Designing a minibinder for a nuclear transport factor 2 family protein

This site posed a mixed chemical problem: a binder had to cover hydrophobic side chains while accommodating the acidic groups and exposed backbone beside them. The target was a nuclear transport factor 2 family protein from Actinomycetes, and the minibinder had 69 residues. All structures and binding effects here came from computation, not measurement.

Target sequence: MAFTLERLHDEDAITRLIFAYCTGIDSGNFDDTARLFTQGTWFLNPETPCSGFEAVSTFLHENVILYGDVPATRHTVSNIRIDISDDRSRAQVRSYVIVFQSVPGAAPHIMFQGAYDDTFARTNGQWHFHERRIETDGTADMSLHLKSVQAVGS

Starting binder: SRRRARRLIRFLRQQLAALPPGSPAYRVLRRKLRQAERAYRTGDDEILDNASRVESSSGRVFTLDLPGI

Co-folded model of the target and the binder:
């Protein structure tokens, strides 16, 4: 695969979208993350699409536990592999994700280990998420992060 | 479906491993695990839907069939 200035710009744009997802959630700015899916679909699980800004925003605001204004998480993404189509209209991306959490008064721990399986599209010269699918290797206690799991104990 | 049931079973087992045995949350999740296992054996998606449901004290209904975020 040969580097070109266009390839460099494409990969930088896609990488920044991947990081924006993480920073939006970790900073408690859930609408920033939801905005990334205005033209895309975030899959809660293989059978449950969450398509567009409103669906993603509603899910994040209603399900993610906040400690003050933040979820106390750090989404870390690594091993990013980007495969861009010859016409630069689509990209397939695979990455590892490890989410750490350190709720107030506790040491950091690994809450989630998995991978992102993403597709991106370029519309009017701008890259955006098309689909995000999440592969789970394992989880720790999710009741500190998701209201759905926390509700089990209530 | 059996794939959905298997995913829920795996998730429930992971949560149970993270909880003190005998805690209220542990007992609830263990019951849900038994229901998900029954749904897997029978192919009954109504049982699976019930196993995945959680109702909060405010009446808000959630589903546990999530890979993570």
């Amino acid at each position: 695969m040969a580097f070109t200035l266009e390839r460099l710009h494409d990969e930088d744009a896609i990488t920044r979208l991947i990081f924006a997802y993480c920073t939006g959630i970790d900073s408690g700015n859930f609408d920033d993350t939801a905005r990334l899916f205005t033209q895309g679909t975030w899959f809660l699980n293989p059978e449950t699409p969450c398509s567009g800004f409103e669906a993603v925003s509603t899910f994040l605001h209603e399900n993610v536990i906040l400690y003050g204004d933040v979820p106390a998480t750090r989404h870390t993404v690594s091993n990013i592999r980007i495969d861009i189509s010859d016409d630069r209209s689509r990209a397939q991306v695979r990455s590892y994700v490890i989410v750490f959490q350190s709720v107030p008064g506790a040491a950091p721990h690994i809450m989630f280990q998995g991978a992102y399986d993403d597709t991106f599209a370029r519309t009017n010269g701008q890259w955006h998420f098309h689909e995000r699918r999440i592969e789970t290797d394992g989880t720790a206690d999710m009741s500190l992060h998701l209201k759905s799991v926390q509700a089990v104990g209530s | 479906s059996r794939r959905r049931a298997r995913r829920l079973i795996r998730f429930l087992r992971q949560q149970l491993a993270a909880l003190p045995p005998g805690s209220p949350a542990y007992r609830v999740l263990r019951r849900k695990l038994r229901q998900a296992e029954r749904a897997y054996r029978t192919g009954d998606d109504e049982i699976l839907d019930n196993a995945s449901r959680v109702e909060s004290s405010s009446g808000r209904v959630f589903t546990l069939d999530l890979p993570g975020i």

Step 1. Engineered into the starting binder's second strand, F62L loosened predicted binding. Phenylalanine had rested against target K147, S148 and A151, whereas leucine reached only the first two. The smaller side chain probably covered this helical patch less well, and contacts gained elsewhere did not compensate.

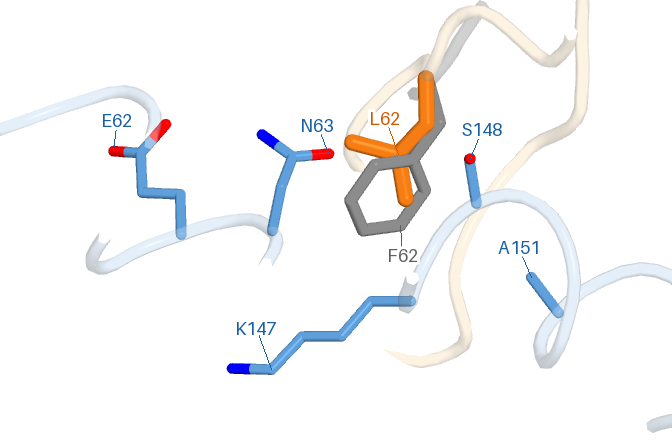
F62L near target K147, S148 and A151, with the old side chain gray, the new one orange and target residues blue. In every panel, a dashed line is a polar contact in that particular model; the discussion ignores those that don't recur across predictions.

Step 2. For I69Y, modelled binding deteriorated sharply versus the running best. The binder's terminal isoleucine had nestled among target W42, F59 and L146, with a backbone hydrogen bond to H75. The variant could not be placed reliably, perhaps because tyrosine's shape or hydroxyl suited that pocket poorly.

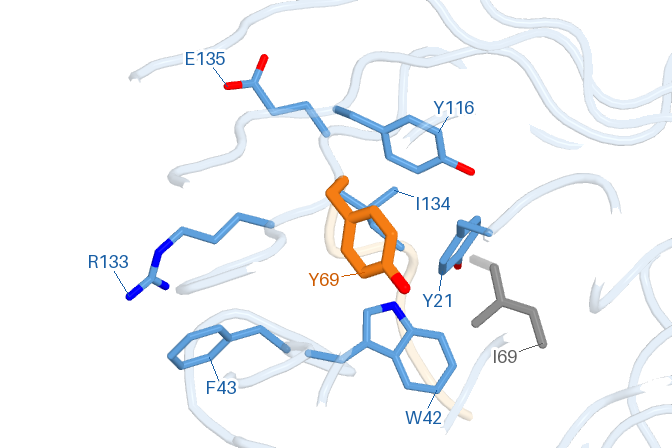
I69Y overlaid on the earlier pose, near target Y21, W42 and Y116.

Step 3. The variant combining Q15V, F62Y and L66N was predicted to be a much weaker binder. Q15, in the first helix, had hydrogen-bonded to target T139 and the backbone of A140 and M142, while loop residue L66 touched target L44 and F59. Valine removed a polar side chain and the other edits added polarity at packing sites. No dependable pose emerged to separate their effects.

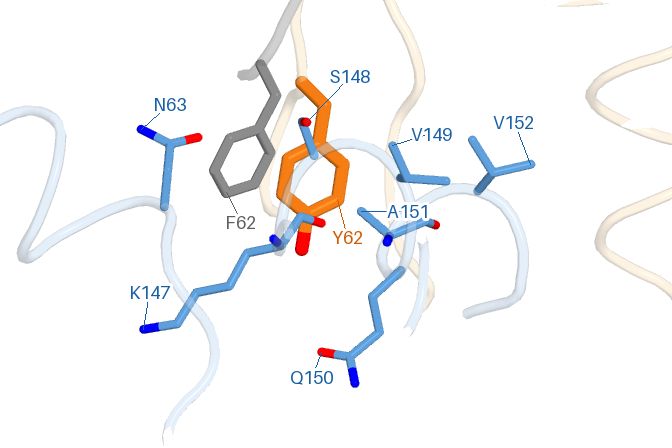
F62Y overlaid on the earlier pose, near target K147, S148 and A151.

Step 4. The computed call for D65F with P67Y was that binding went down. In the binder's tail, D65 had made a backbone hydrogen bond to target N45, and P67 had lain against target L44 and N45. The new arrangement was uncertain, though losing proline's rigidity may have unsettled the loop.

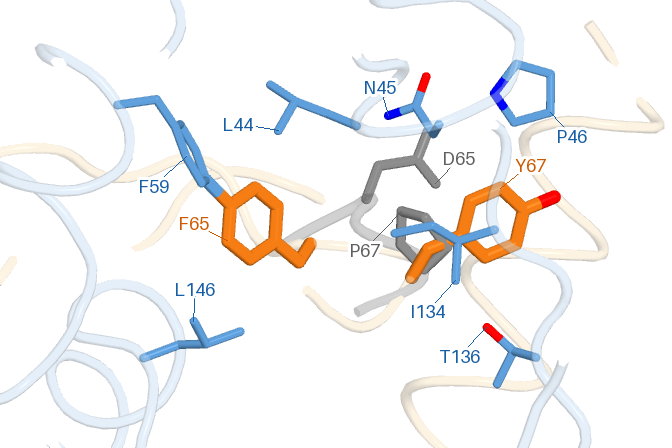
D65F and P67Y near target L44, N45 and P46.

Step 5. With R7A and L64I, predicted affinity fell steeply. R7, in the first helix, had touched target P46 and formed a salt bridge with E47, while L64 in the tail covered target V149 and V152. The lost charge or the altered branching could have contributed, but the variant had no trustworthy pose.

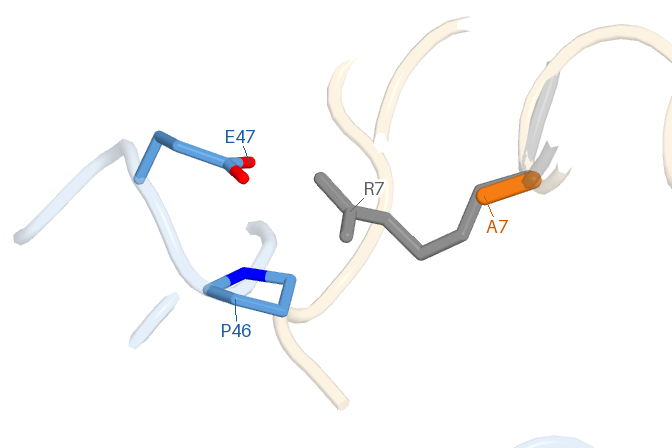
R7A overlaid on the earlier pose, beside target P46 and E47.

Step 6. Modelling D65E suggested better binding, and the edit was kept. The backbone hydrogen bond to target N45 survived, and the longer side chain apparently eased repulsion from target E47. Binder R4 also gained contact with E47, and binder L66 with target L146.

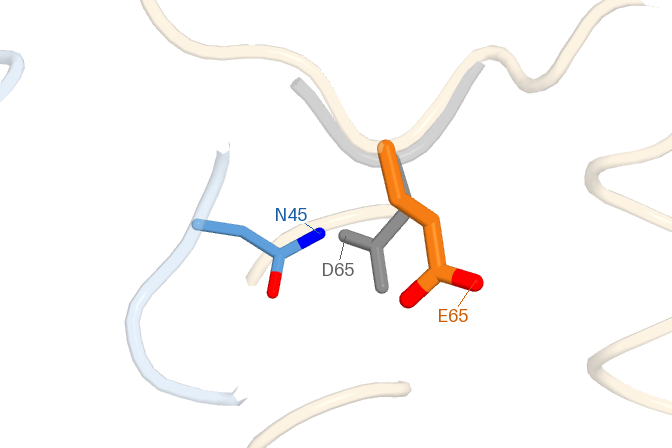
D65E beside target N45.

Step 7. Introduced together, E65D and G68H weakened predicted binding. In the tail, histidine reached target M142 and L146 where glycine had made little contact, but the contacts just gained by binder R4 and L66 disappeared. Undoing D65E could explain the decline by itself, so histidine's effect remained unclear.

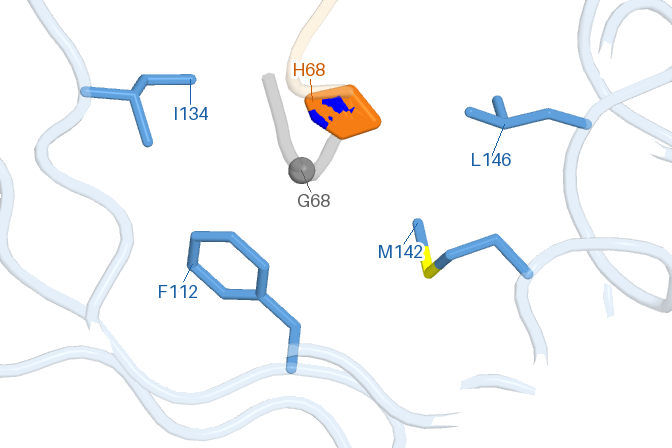
G68H near target F112, I134, M142 and L146.

Step 8. For A25R with R60K, computed binding improved greatly, making this the running best. A25, in the second helix, had only grazed the target. Arginine lay against target S143 and V152 and hydrogen-bonded to the backbone of V149, Q150 and V152, while K60 in the second strand gave up a salt bridge to target E62. Arginine suits the exposed carbonyls at a helix end, a plausible source of the gain, although neither edit was tried alone.

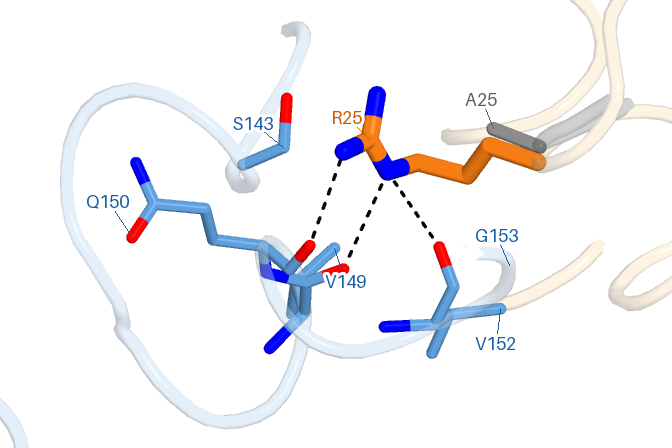
A25R near target S143, V149, Q150 and V152.

Step 9. Built from that design, the variant with R25Y and F62G was expected to bind far more weakly. Its placement was unresolved. Tyrosine could hardly reproduce arginine's hydrogen bonds, and glycine removed the ring that had covered target N63, K147, S148 and A151, so both were suspects.

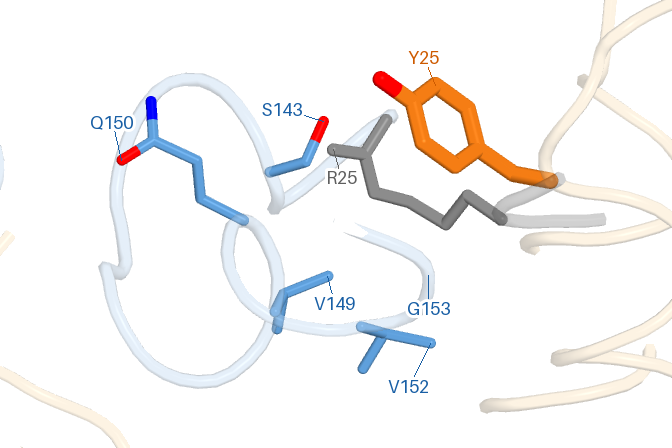
R25Y overlaid on the earlier pose, near target S143, Q150 and V152.

Step 10. The prediction for L66F was that binding went sharply down. Leucine had touched target L146, but phenylalanine found no stable partner, and binder R10 lost contact with target D137. The larger ring seemingly failed to settle in this version of the tail.

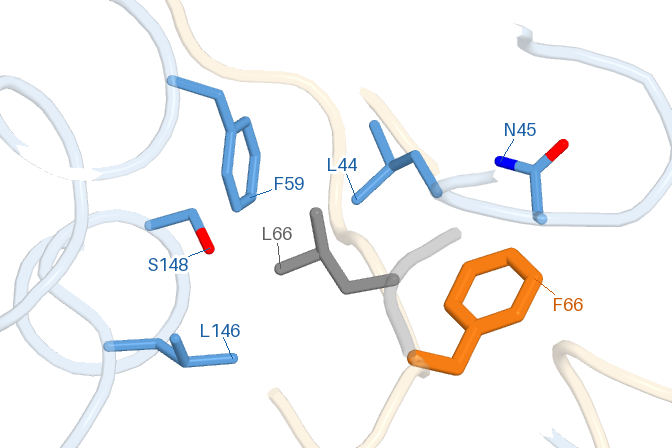
L66F near target L44, F59 and L146.

Step 11. With I69W, modelled affinity fell. Tryptophan kept target F59 and L146 and reached others, including L60, M111 and H145, but lost W42. Binder R4, R10 and P67 also lost contacts, suggesting that fitting the bulky ring disturbed the wider interface.

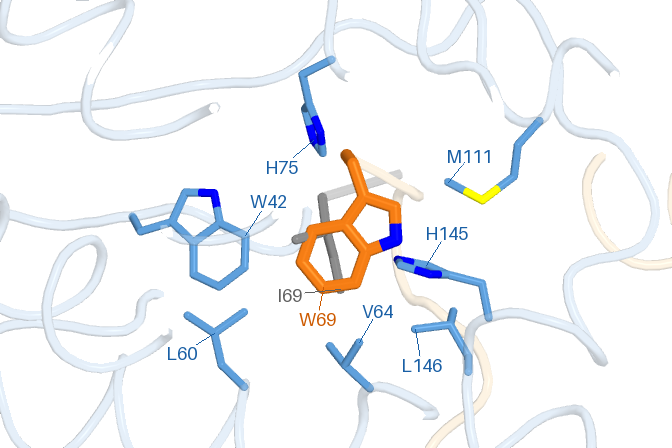
I69W among target W42, L60, M111, H145 and L146.

Step 12. Evaluating Q15A, L66Q and P67R together suggested much poorer binding, with no reliable pose. Alanine could not make Q15's hydrogen bonds around target T139. The tail edits put polar groups where leucine had met target L146 and proline had met W42 and L44. Any of these could have been costly.

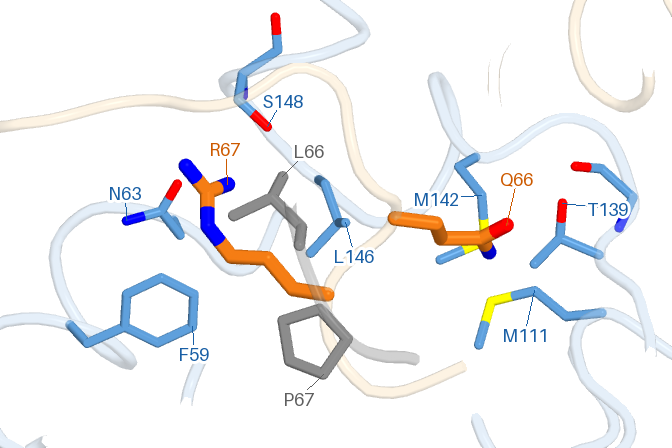
L66Q and P67R overlaid on the earlier pose, near target F59, M142 and L146.

Step 13. Placed in the running best, R25I loosened predicted binding. Isoleucine touched target V152 and G153 but lost S143 and the hydrogen bonds to the target backbone. This single edit supported the idea that position 25 benefited from hydrogen-bond donors beyond simple packing.

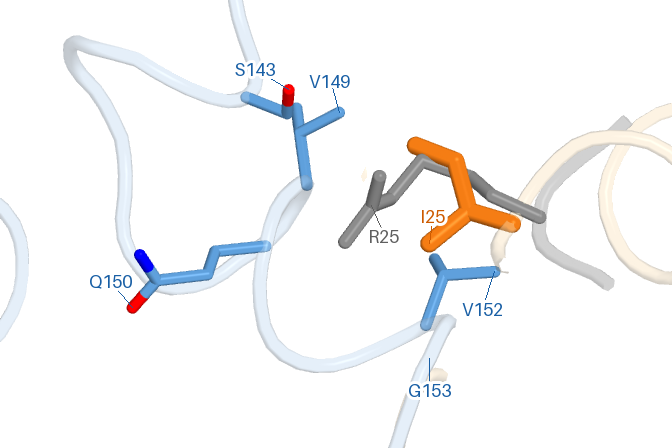
R25I near target S143, V152 and G153.

Step 14. For L19F with T63V, expected binding deteriorated markedly. Loop residue 19 went from brushing target D141 to lying against D141 and S143, while strand residue 63 stayed peripheral. A ring may have been a poor match for that polar patch, and binder L66 and P67 also lost hydrophobic contacts.

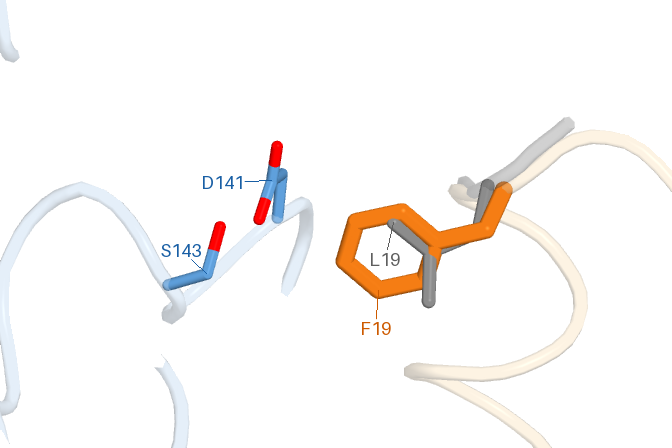
L19F beside target D141 and S143.

Step 15. The variant carrying R3A, T63N and L66F was predicted to be the stronger binder and became the running best. Position 66 exchanged target L146 for L44, N45, T48 and F59, while binder P67 lost target W42 and L44. Since L66F alone had hurt, one or both companion edits evidently mattered. Their contacts did not explain how: position 3 in the first helix had no steady partner, and N63 only skimmed target S148.

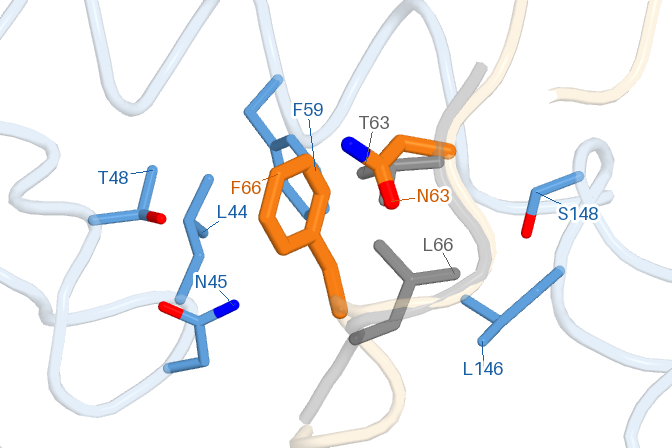
L66F and T63N near target L44, T48, F59 and S148.

Step 16. The computed verdict on V54T with L64R was that binding dropped a long way. V54, in the first strand, had covered target A151 and V152, and L64 had covered target S148, V149 and V152. No clear pose resulted, plausibly because a hydroxyl and a charge had been directed at a largely nonpolar patch.

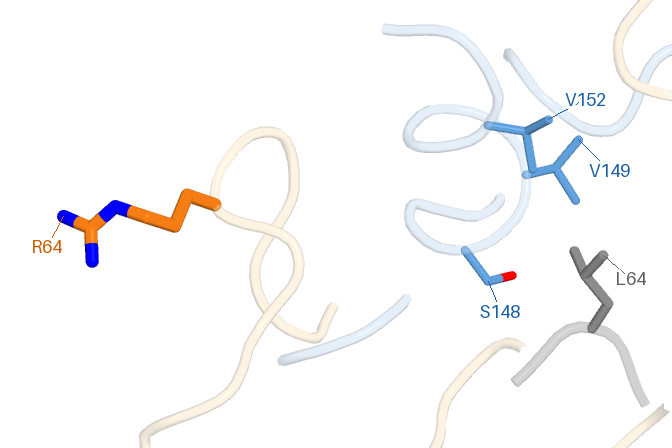
L64R overlaid on the earlier pose, near target S148, V149 and V152.

Step 17. With F62H and F66Y, predicted affinity fell substantially. Both rings kept their target partners, and only binder F11's contact with target T139 was lost, so contacts explained little. Burying more polar rings may have cost favorable interactions with water.

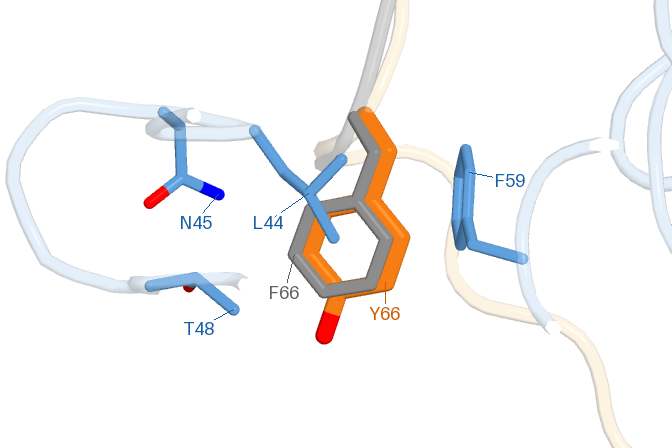
F66Y near target L44, N45, T48 and F59.

Step 18. Modelling P24W, R25H and L64I suggested far poorer binding and left the pose uncertain. P24, in the second helix, had scarcely reached target G153. Histidine lacked arginine's reach toward the target backbone, and isoleucine changed the shape facing target V149 and V152, but the effects could not be separated.

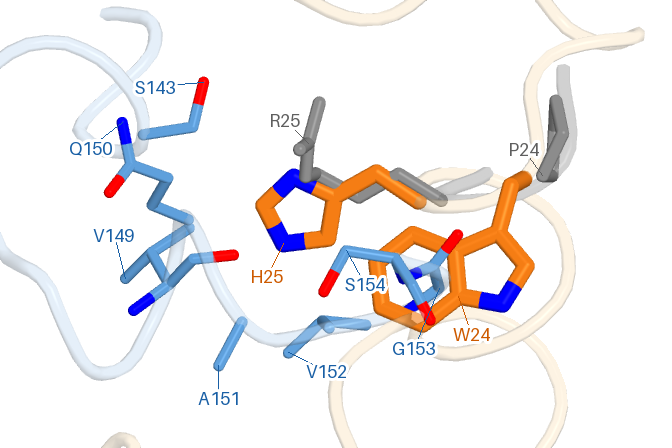
P24W and R25H overlaid on the earlier pose, near target V149, V152 and G153.

The best design overall came from step 15 and carried R3A, A25R, R60K, T63N, D65E and L66F. It was predicted to bind far better than the start, with a confidently modelled interface.

Final binder: SRARARRLIRFLRQQLAALPPGSPRYRVLRRKLRQAERAYRTGDDEILDNASRVESSSGKVFNLEFPGI

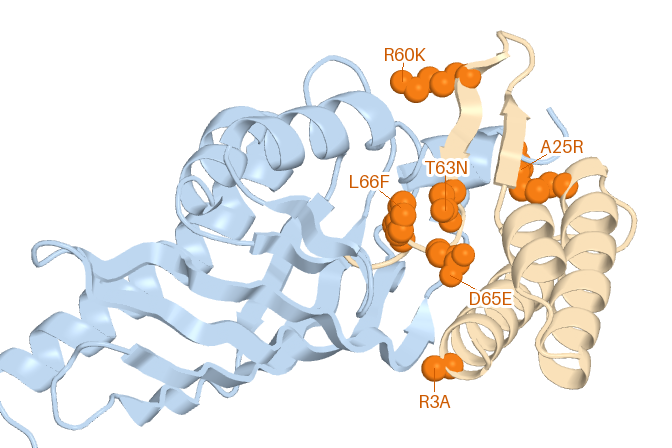
The final complex, with the target pale blue, the binder pale orange and side chains that differ from the start as orange spheres.

The predictions favored a binder that combined polar anchors with closely fitted hydrophobic groups. Binder R7 paired with target E47, binder Q14 and Q15 hydrogen-bonded around target T139, and arginine at 25 engaged the target backbone at V149, Q150 and V152. Nonpolar binder residues F11, V28, L29, V54, F62 and L64 covered the target's C-terminal region. In the tail, the preferences were glutamate over aspartate at 65, isoleucine over large aromatics at 69, and phenylalanine at 66, though only when accompanied by R3A and T63N.

The predictions disfavored replacing R25 or shrinking F62, as well as combinations that removed Q15 or added polarity at 54, 62, 64 or 66. Extra contacts from bulky rings at 19 or 69 did not bring better computed binding.